Editing a minibinder against a Bacteroidota Arm DNA-binding domain

The target is an Arm DNA-binding domain-containing protein from Bacteroidota.

Target sequence: MKKELDNTKATVRLRKSPYRKEWYLYIESYPVRVTGKETPQRVREYLNRAITTPIWDKSRTARTTDRSTSYKPKRDLNGIIQCKSELDQEACIYADNVRKLRQREYDNVSLYSDTELAQAEQKEKSQQNFIKYFASLLSG

Starting binder sequence: SKEKEKLIKFYEDLQDNLIDEKDEIIEESKENGDSEKDTIEQANDIYDEYKEFFSDIIKRIKKLQ

All structures and binding changes here are computed by a model that predicts the complex and rates its interface, and none is measured.

1. Once Leu14Asp, Glu21Lys and Ser29Leu are in the sequence, predicted affinity is much lower, and the model finds no reliable pose. In the binder's first helix, Leu14 rests on target Pro31 and Pro40, while Glu21 lies against target Tyr30 and pairs with Arg42. Asp would put charge against the prolines and Lys could repel the arginine, but Ser29Leu may also contribute. The starting sequence remains the working design.

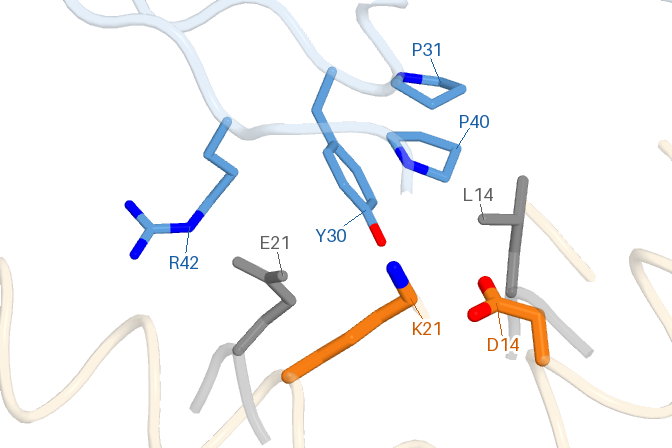
Leu14Asp and Glu21Lys overlaid on the earlier pose near target Tyr30, Pro31, Pro40 and Arg42, with old side chains gray, new ones orange and target residues blue. Here and below, any dashes link polar atoms that lie close in one sampled model; the description keeps to bonds found in a majority of the models.

2. According to the structural model, Ile57Val increases binding to the target. In the second helix, Ile57 touches target Asn7, whereas the shorter Val makes no steady contact, and binder Phe10 gains packing on target Pro40. Less bulk may let the helices settle better. The edit joins the working design.

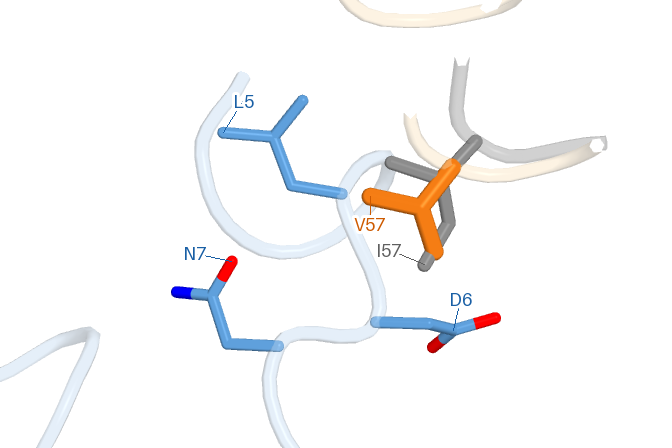
Ile57Val beside target Leu5, Asp6 and Asn7.

3. Carrying Phe10Tyr and Tyr47Lys, the binder is improved in predicted binding over the working design. Tyr10 only grazes target Arg33 and Pro40, and position 47 has no steady contact before or after. Binder Glu21 gains packing on target Arg42, while Glu24 loses its salt bridge there. These contacts do not explain the gain. Both edits are kept.

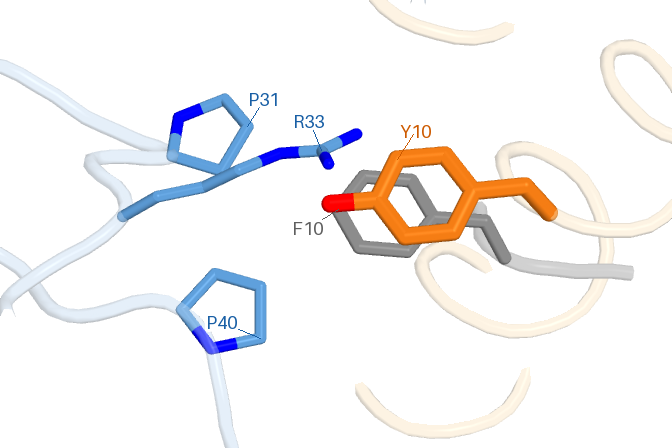
Phe10Tyr near target Pro31, Arg33 and Pro40.

4. The Asp45Ser, Ile46Phe and Leu64Glu variant's affinity is estimated to be lower than the working design's. Ser45 gives up the salt bridge to target Arg60 and most of the contact with Lys72. Ile46 lies on target Arg13, but Phe reaches instead to target Glu28, Tyr30 and Arg42, and binder Tyr50 loses its hydrogen bond to Arg13. Glu64 drops a faint contact with target Leu5. Lost charge pairing or crowding could be responsible, and none of the edits is kept.

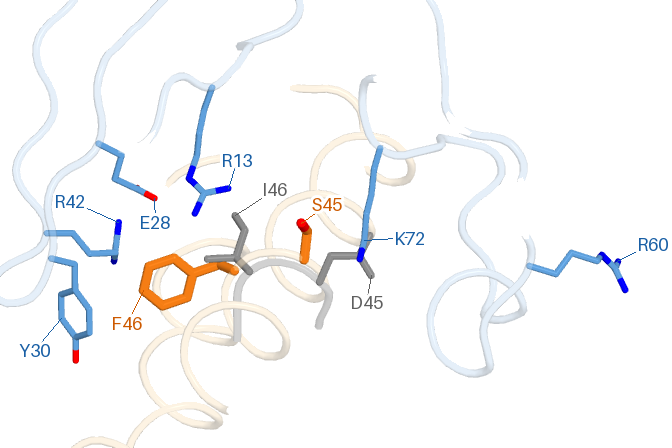
Ile46Phe and Asp45Ser with target Arg13, Glu28, Tyr30, Arg42, Arg60 and Lys72.

5. Flag on Tyr10Phe, Glu21Asp and Phe53Trp: a large predicted affinity loss. Phe10 returns to target Pro40, and Asp21 holds Arg42 but no longer reaches Tyr30. Phe53 covers target Asn7, Thr8 and Lys9, whereas Trp packs on Lys9 and hydrogen-bonds to the Asn7 backbone. The pose shifts, separating binder Ile25 and Glu28 from target Arg42, perhaps to accommodate the larger ring. The edits are dropped.

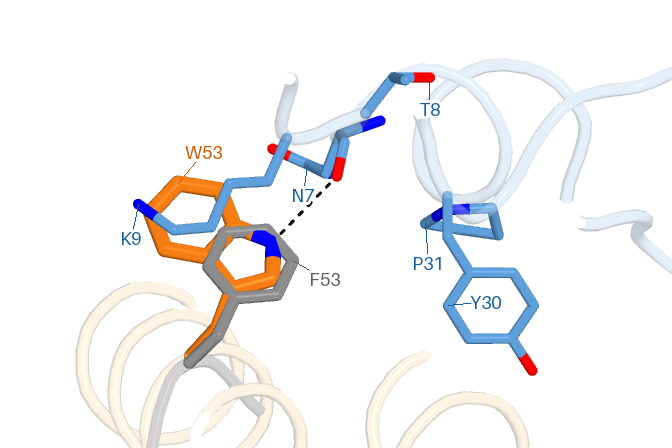
Phe53Trp among target Asn7, Thr8, Lys9, Tyr30 and Pro31.

6. With Leu14Gly and Glu28Pro in place, predicted affinity falls sharply and no convincing pose remains. Gly has no side chain to cover target Pro31 and Pro40, and Pro cannot replace binder Glu28's salt bridges to target Arg42 and Arg44. Both residues also tend to destabilize helices. Neither is kept.

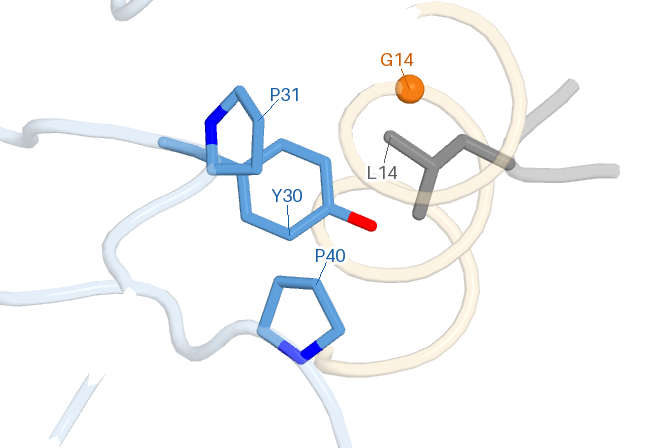
Leu14Gly overlaid on the earlier pose, with target Tyr30, Pro31 and Pro40.

7. According to the model, Ser29Tyr greatly decreases binding, leaving the binder without a dependable pose. Ser29 has no steady target contact, so lost contacts cannot explain this. A large side chain here may disturb packing between the binder's own helices, which would also fit Ser29Leu in step 1. Ser stays.

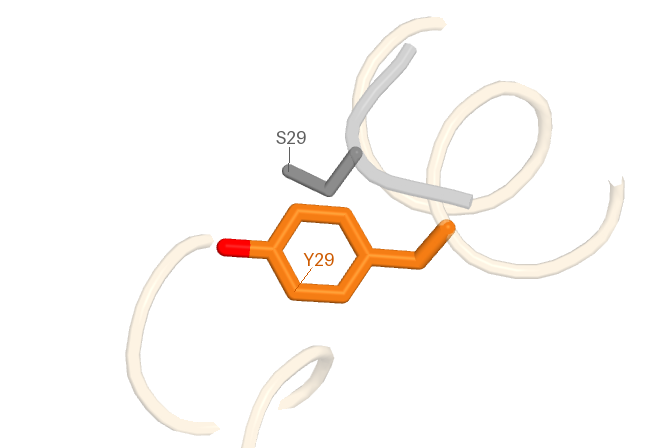
Ser29Tyr overlaid on the earlier pose, with no target residue close enough to draw.

8. Carrying Glu21Val and Asn32Phe, the binder is about unchanged in predicted binding. Val21 keeps the contact with target Tyr30 and loses Arg42, but binder Glu24 picks up a salt bridge to that arginine, possibly compensating. Phe32 lies on target Arg15 without Asn's hydrogen bond, and binder Tyr50 loses its bond to target Arg13. The working design stays as it is.

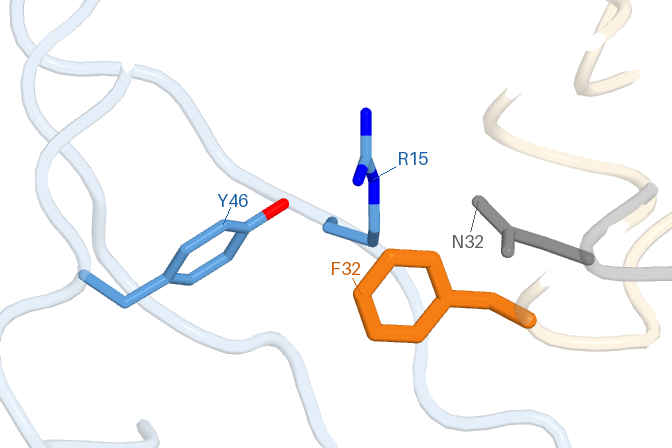
Asn32Phe near target Arg15 and Tyr46.

9. The Glu28Asp and Tyr50Val variant's affinity is estimated to be far below the working design's, and its placement is uncertain. Binder Tyr50 hydrogen-bonds to target Arg13 and Glu28 and rests against Tyr30, and Val has neither the hydroxyl nor the reach for that role. Asp28 shortens the binder's acid facing target Arg42 and Arg44. Either change could matter, and both are discarded.

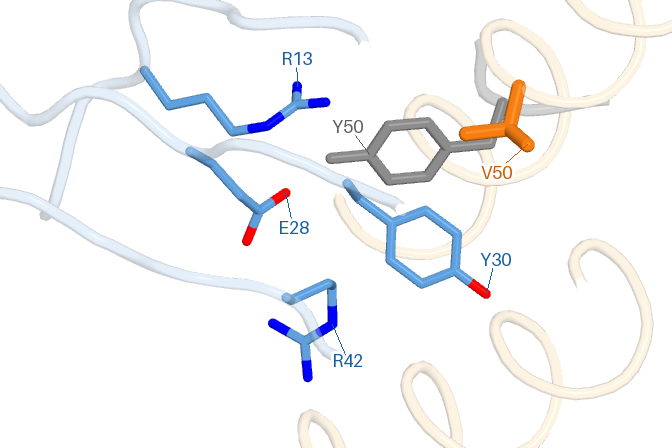
Tyr50Val overlaid on the earlier pose, with target Arg13, Glu28, Tyr30 and Arg42.

10. Flag on Thr39Ala, Glu41Asp and Asn44Asp: a predicted affinity gain. Position 39 has no steady contact either way. Asp41 trades Glu's salt bridge to target Arg60 for light contact with Arg60, Thr64 and Ser70, while Asp44 brushes Arg63. Binder Leu7 gains packing on target Leu5, and Asn32 loses its hydrogen bond to Arg15. Extra negative charge may suit this basic patch, though no single edit can be credited. All three enter the working design.

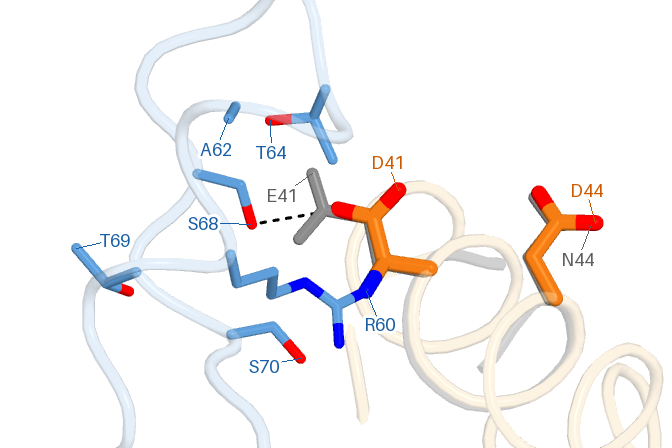
Glu41Asp and Asn44Asp near target Arg60, Thr64, Ser68 and Ser70.

11. Once Ile46Glu and Tyr50Ile are in the sequence, affinity is expected to be much lower, with no trustworthy pose. Glu46 could in principle pair with target Arg13, but it replaces nonpolar packing on that residue and brings charge near target Glu28. Ile50, like Val, lacks tyrosine's ring and hydroxyl. The pair is set aside.

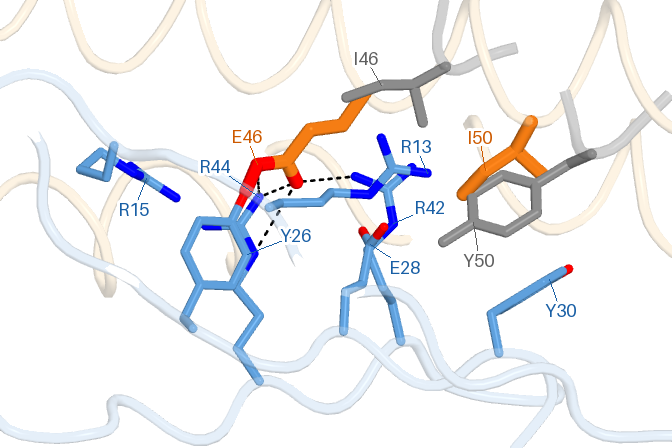
Ile46Glu and Tyr50Ile with target Arg13, Arg15, Glu28, Tyr30 and Arg42.

12. The structural model has Glu24Phe and Glu28Asp strongly decreasing binding. Phe24, like Glu, only skims target Arg42, and Asp28 still forms salt bridges to Arg42 and Arg44. Binder Leu7 loses target Leu5, while Asn32 regains its bond to Arg15. Such modest differences do not explain so large a drop. Neither edit is kept.

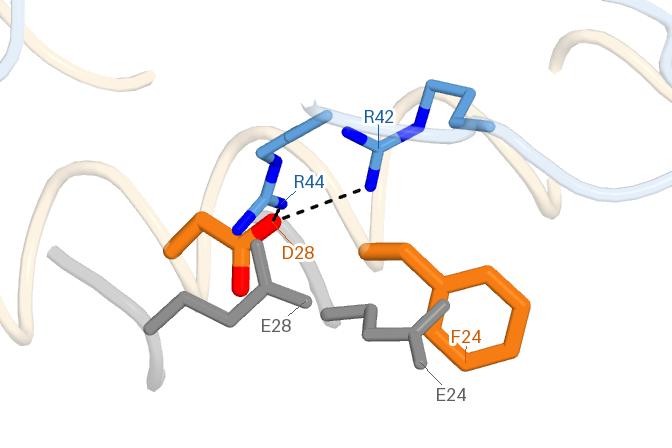
Glu28Asp and Glu24Phe beside target Arg42 and Arg44.

13. Carrying Asp45Tyr, Asp48Trp and Phe53Gln, the binder is severely impaired in modelled binding. Asp45's salt bridges to target Arg60 and Arg63 disappear, as does Asp48's to Arg63. Tyr45 instead bonds to the backbone of target Leu14 and touches Lys72 and Pro73, while Trp48 spreads over target Arg60 to Ala62 and Lys72. Gln53 retains only target Lys9. The pose moves, and the new packing apparently cannot repay what is lost. The edits are dropped.

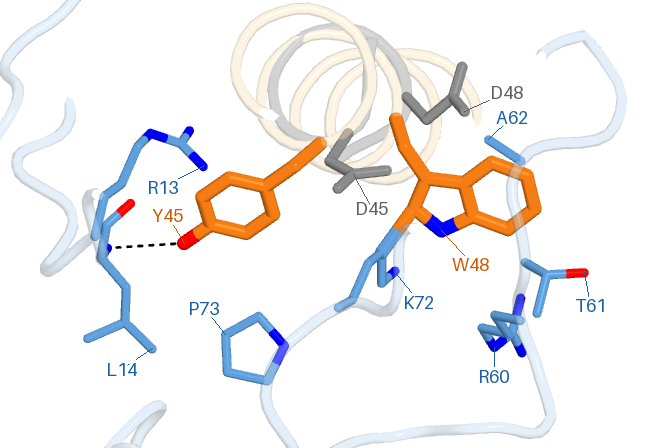
Asp45Tyr and Asp48Trp, with the old binder overlaid on the new pose, near target Leu14, Arg60, Thr61, Ala62, Lys72 and Pro73.

14. The Phe53Glu variant's affinity is estimated to be far lower than the working design's. Glu forms a salt bridge with target Lys9 but gives up the ring's packing across Asn7, Thr8 and Lys9, and binder Tyr50 loses its bond to target Arg13. This single edit suggests that a well-fitted nonpolar surface is worth more here than a charge pair. Phe stays.

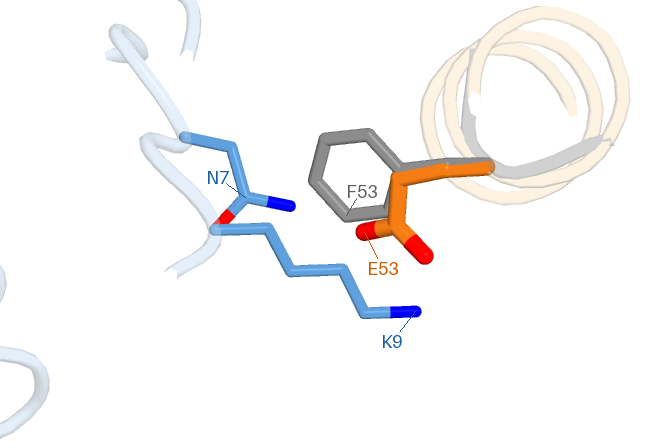
Phe53Glu, with the old binder overlaid on the new pose, beside target Asn7 and Lys9.

15. Flag on Ser29Tyr, now in the updated working design: a large predicted affinity loss. As in step 7, the model cannot place the binder with confidence, although Ser29 has no steady hold on the target. An effect on the binder's own fold remains plausible, and Ser is retained.

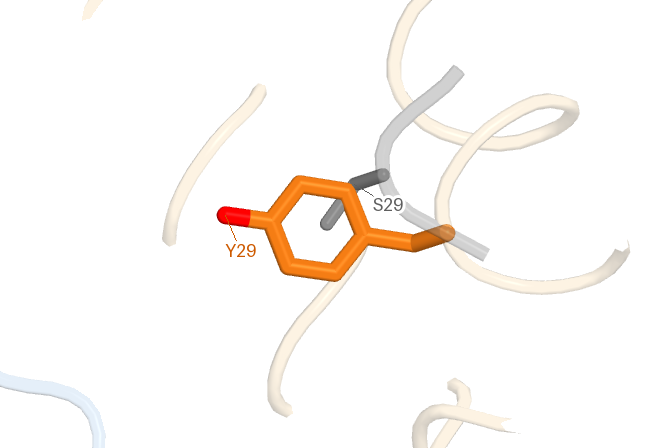
Ser29Tyr overlaid on the earlier pose, with no target residue near enough to show.

16. With Glu21Trp and Asp48Phe in the sequence, computed affinity is much lower. Trp21 still lies against target Tyr30 and Arg42 but cannot form the salt bridge. Phe48 loses the pairing with target Arg63 and finds no steady replacement, and binder Tyr50 loses its bond to target Arg13. Removing acids from both arginine patches probably costs more than the rings return. Neither edit is kept.

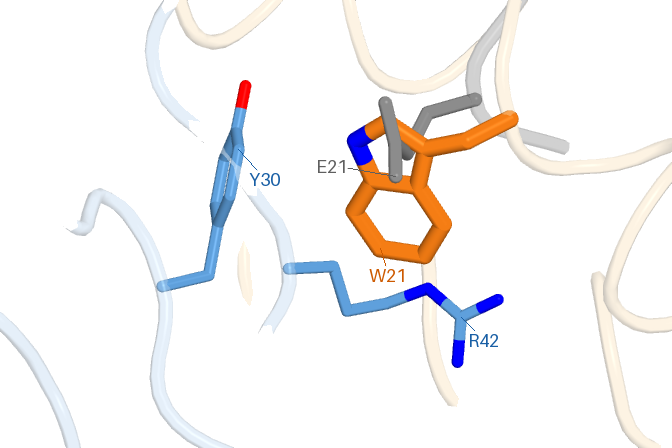
Glu21Trp against target Tyr30 and Arg42.

17. According to the structural model, Glu21Gln greatly decreases binding. Gln hydrogen-bonds to the backbone of target Pro40 and Arg42, giving up both the salt bridge and the packing on Tyr30 and Arg42. Binder Tyr50 and Phe53 also lose contacts with target Arg13 and Thr8, respectively. Charge alone may not explain this, since the Val variant in step 8 holds level, but that variant keeps the Tyr30 contact and has Glu24 pairing with Arg42. Glu21 stays.

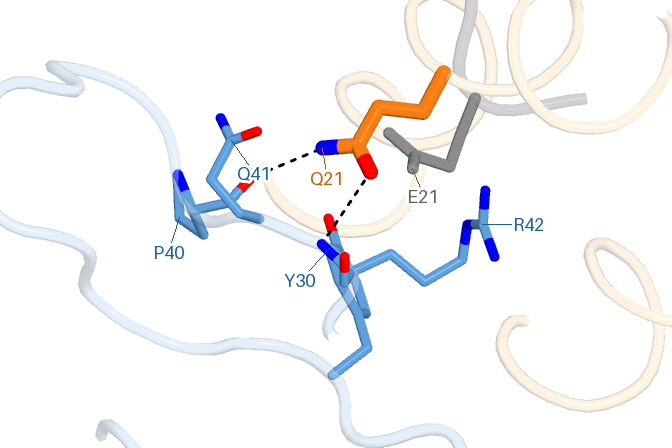
Glu21Gln with target Tyr30, Pro40, Gln41 and Arg42.

18. Carrying Leu7Glu and Phe53Val, the binder is heavily impaired in predicted binding and has no reliable pose. Leu7 rests on target Glu4 and Leu5, where Glu would bring like charges together. Val53 is probably too small to span target Asn7 to Lys9. Both edits weaken nonpolar cover of the target's N-terminal stretch, and both are discarded.

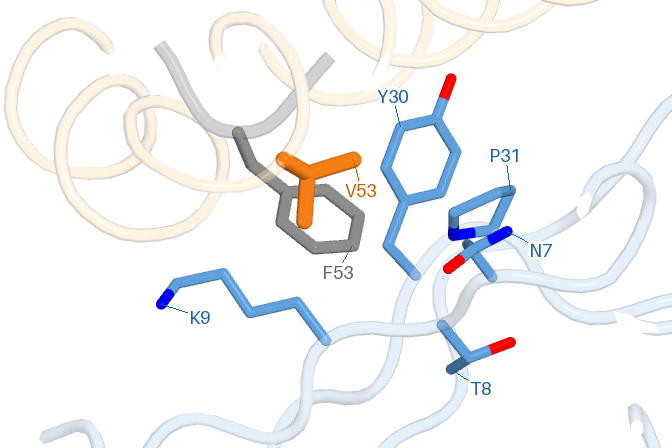
Phe53Val overlaid on the earlier pose, with target Asn7, Thr8, Lys9, Tyr30 and Pro31.

19. The Asn17His and Tyr50Arg variant's affinity is estimated to be far below the working design's, with no credible pose. Asn17 has no steady target contact to lose. Arg50 might pair with target Glu28, but it removes the ring from Tyr30 and puts positive charge beside Arg13 and Arg42. That is the likelier cause, although the edits are not tested separately. Neither is kept.

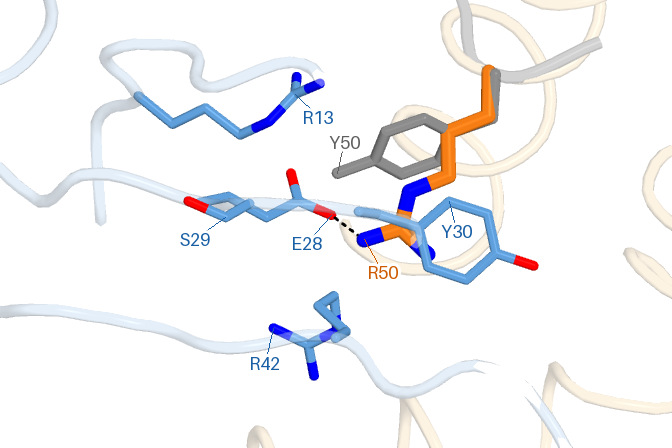
Tyr50Arg among target Arg13, Glu28, Tyr30 and Arg42.

The best design overall comes from step 10 and carries Phe10Tyr, Thr39Ala, Glu41Asp, Asn44Asp, Tyr47Lys and Ile57Val. Its predicted binding is far better than the starting binder's, and its interface is modelled with confidence. In this complex, binder Tyr10 rests on target Leu5, and Val57 does touch target Asn7.

Final binder sequence: SKEKEKLIKYYEDLQDNLIDEKDEIIEESKENGDSEKDAIDQADDIKDEYKEFFSDVIKRIKKLQ

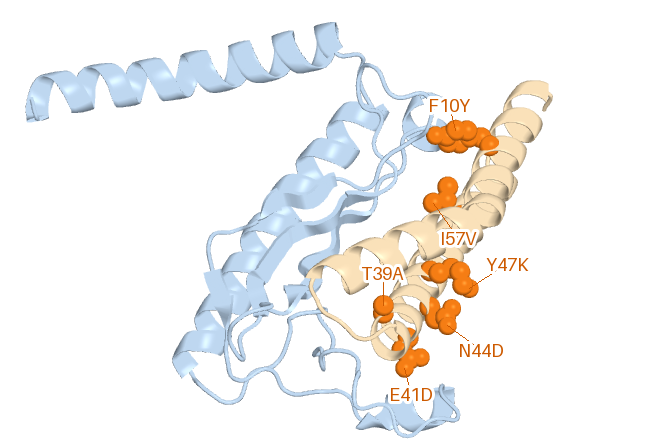
The whole final complex, with the target pale blue, the binder pale orange and side chains that differ from the start as orange spheres.

The predictions favor a nonpolar and aromatic binder face flanked by acids. Binder Leu7, Tyr10 and Tyr11 cover the target around Glu4 and Leu5, Leu14 covers Pro31 and Pro40, and Phe53 spans Asn7 to Lys9. Binder Ile46 lies on target Arg13, Phe54 on Tyr30 and Pro31, and Tyr50 combines ring packing on Tyr30 with hydrogen bonds to target Arg13 and Glu28. Every variant replacing Leu14, Tyr50 or Phe53 fares much worse, though only Phe53Glu is tested alone.

For the target's arginines, the predictions favor binder Glu21 and Glu28 facing Arg42 and Arg44, Glu49 facing Arg13, and Asp45 and Asp48 facing the Arg60 and Arg63 patch. They argue against trading these acids for bulky rings, putting Gln at 21, placing charge on the nonpolar face or enlarging Ser29. The modelled gains come from edits at the margins, including the smaller Val57, that leave the central packing in place.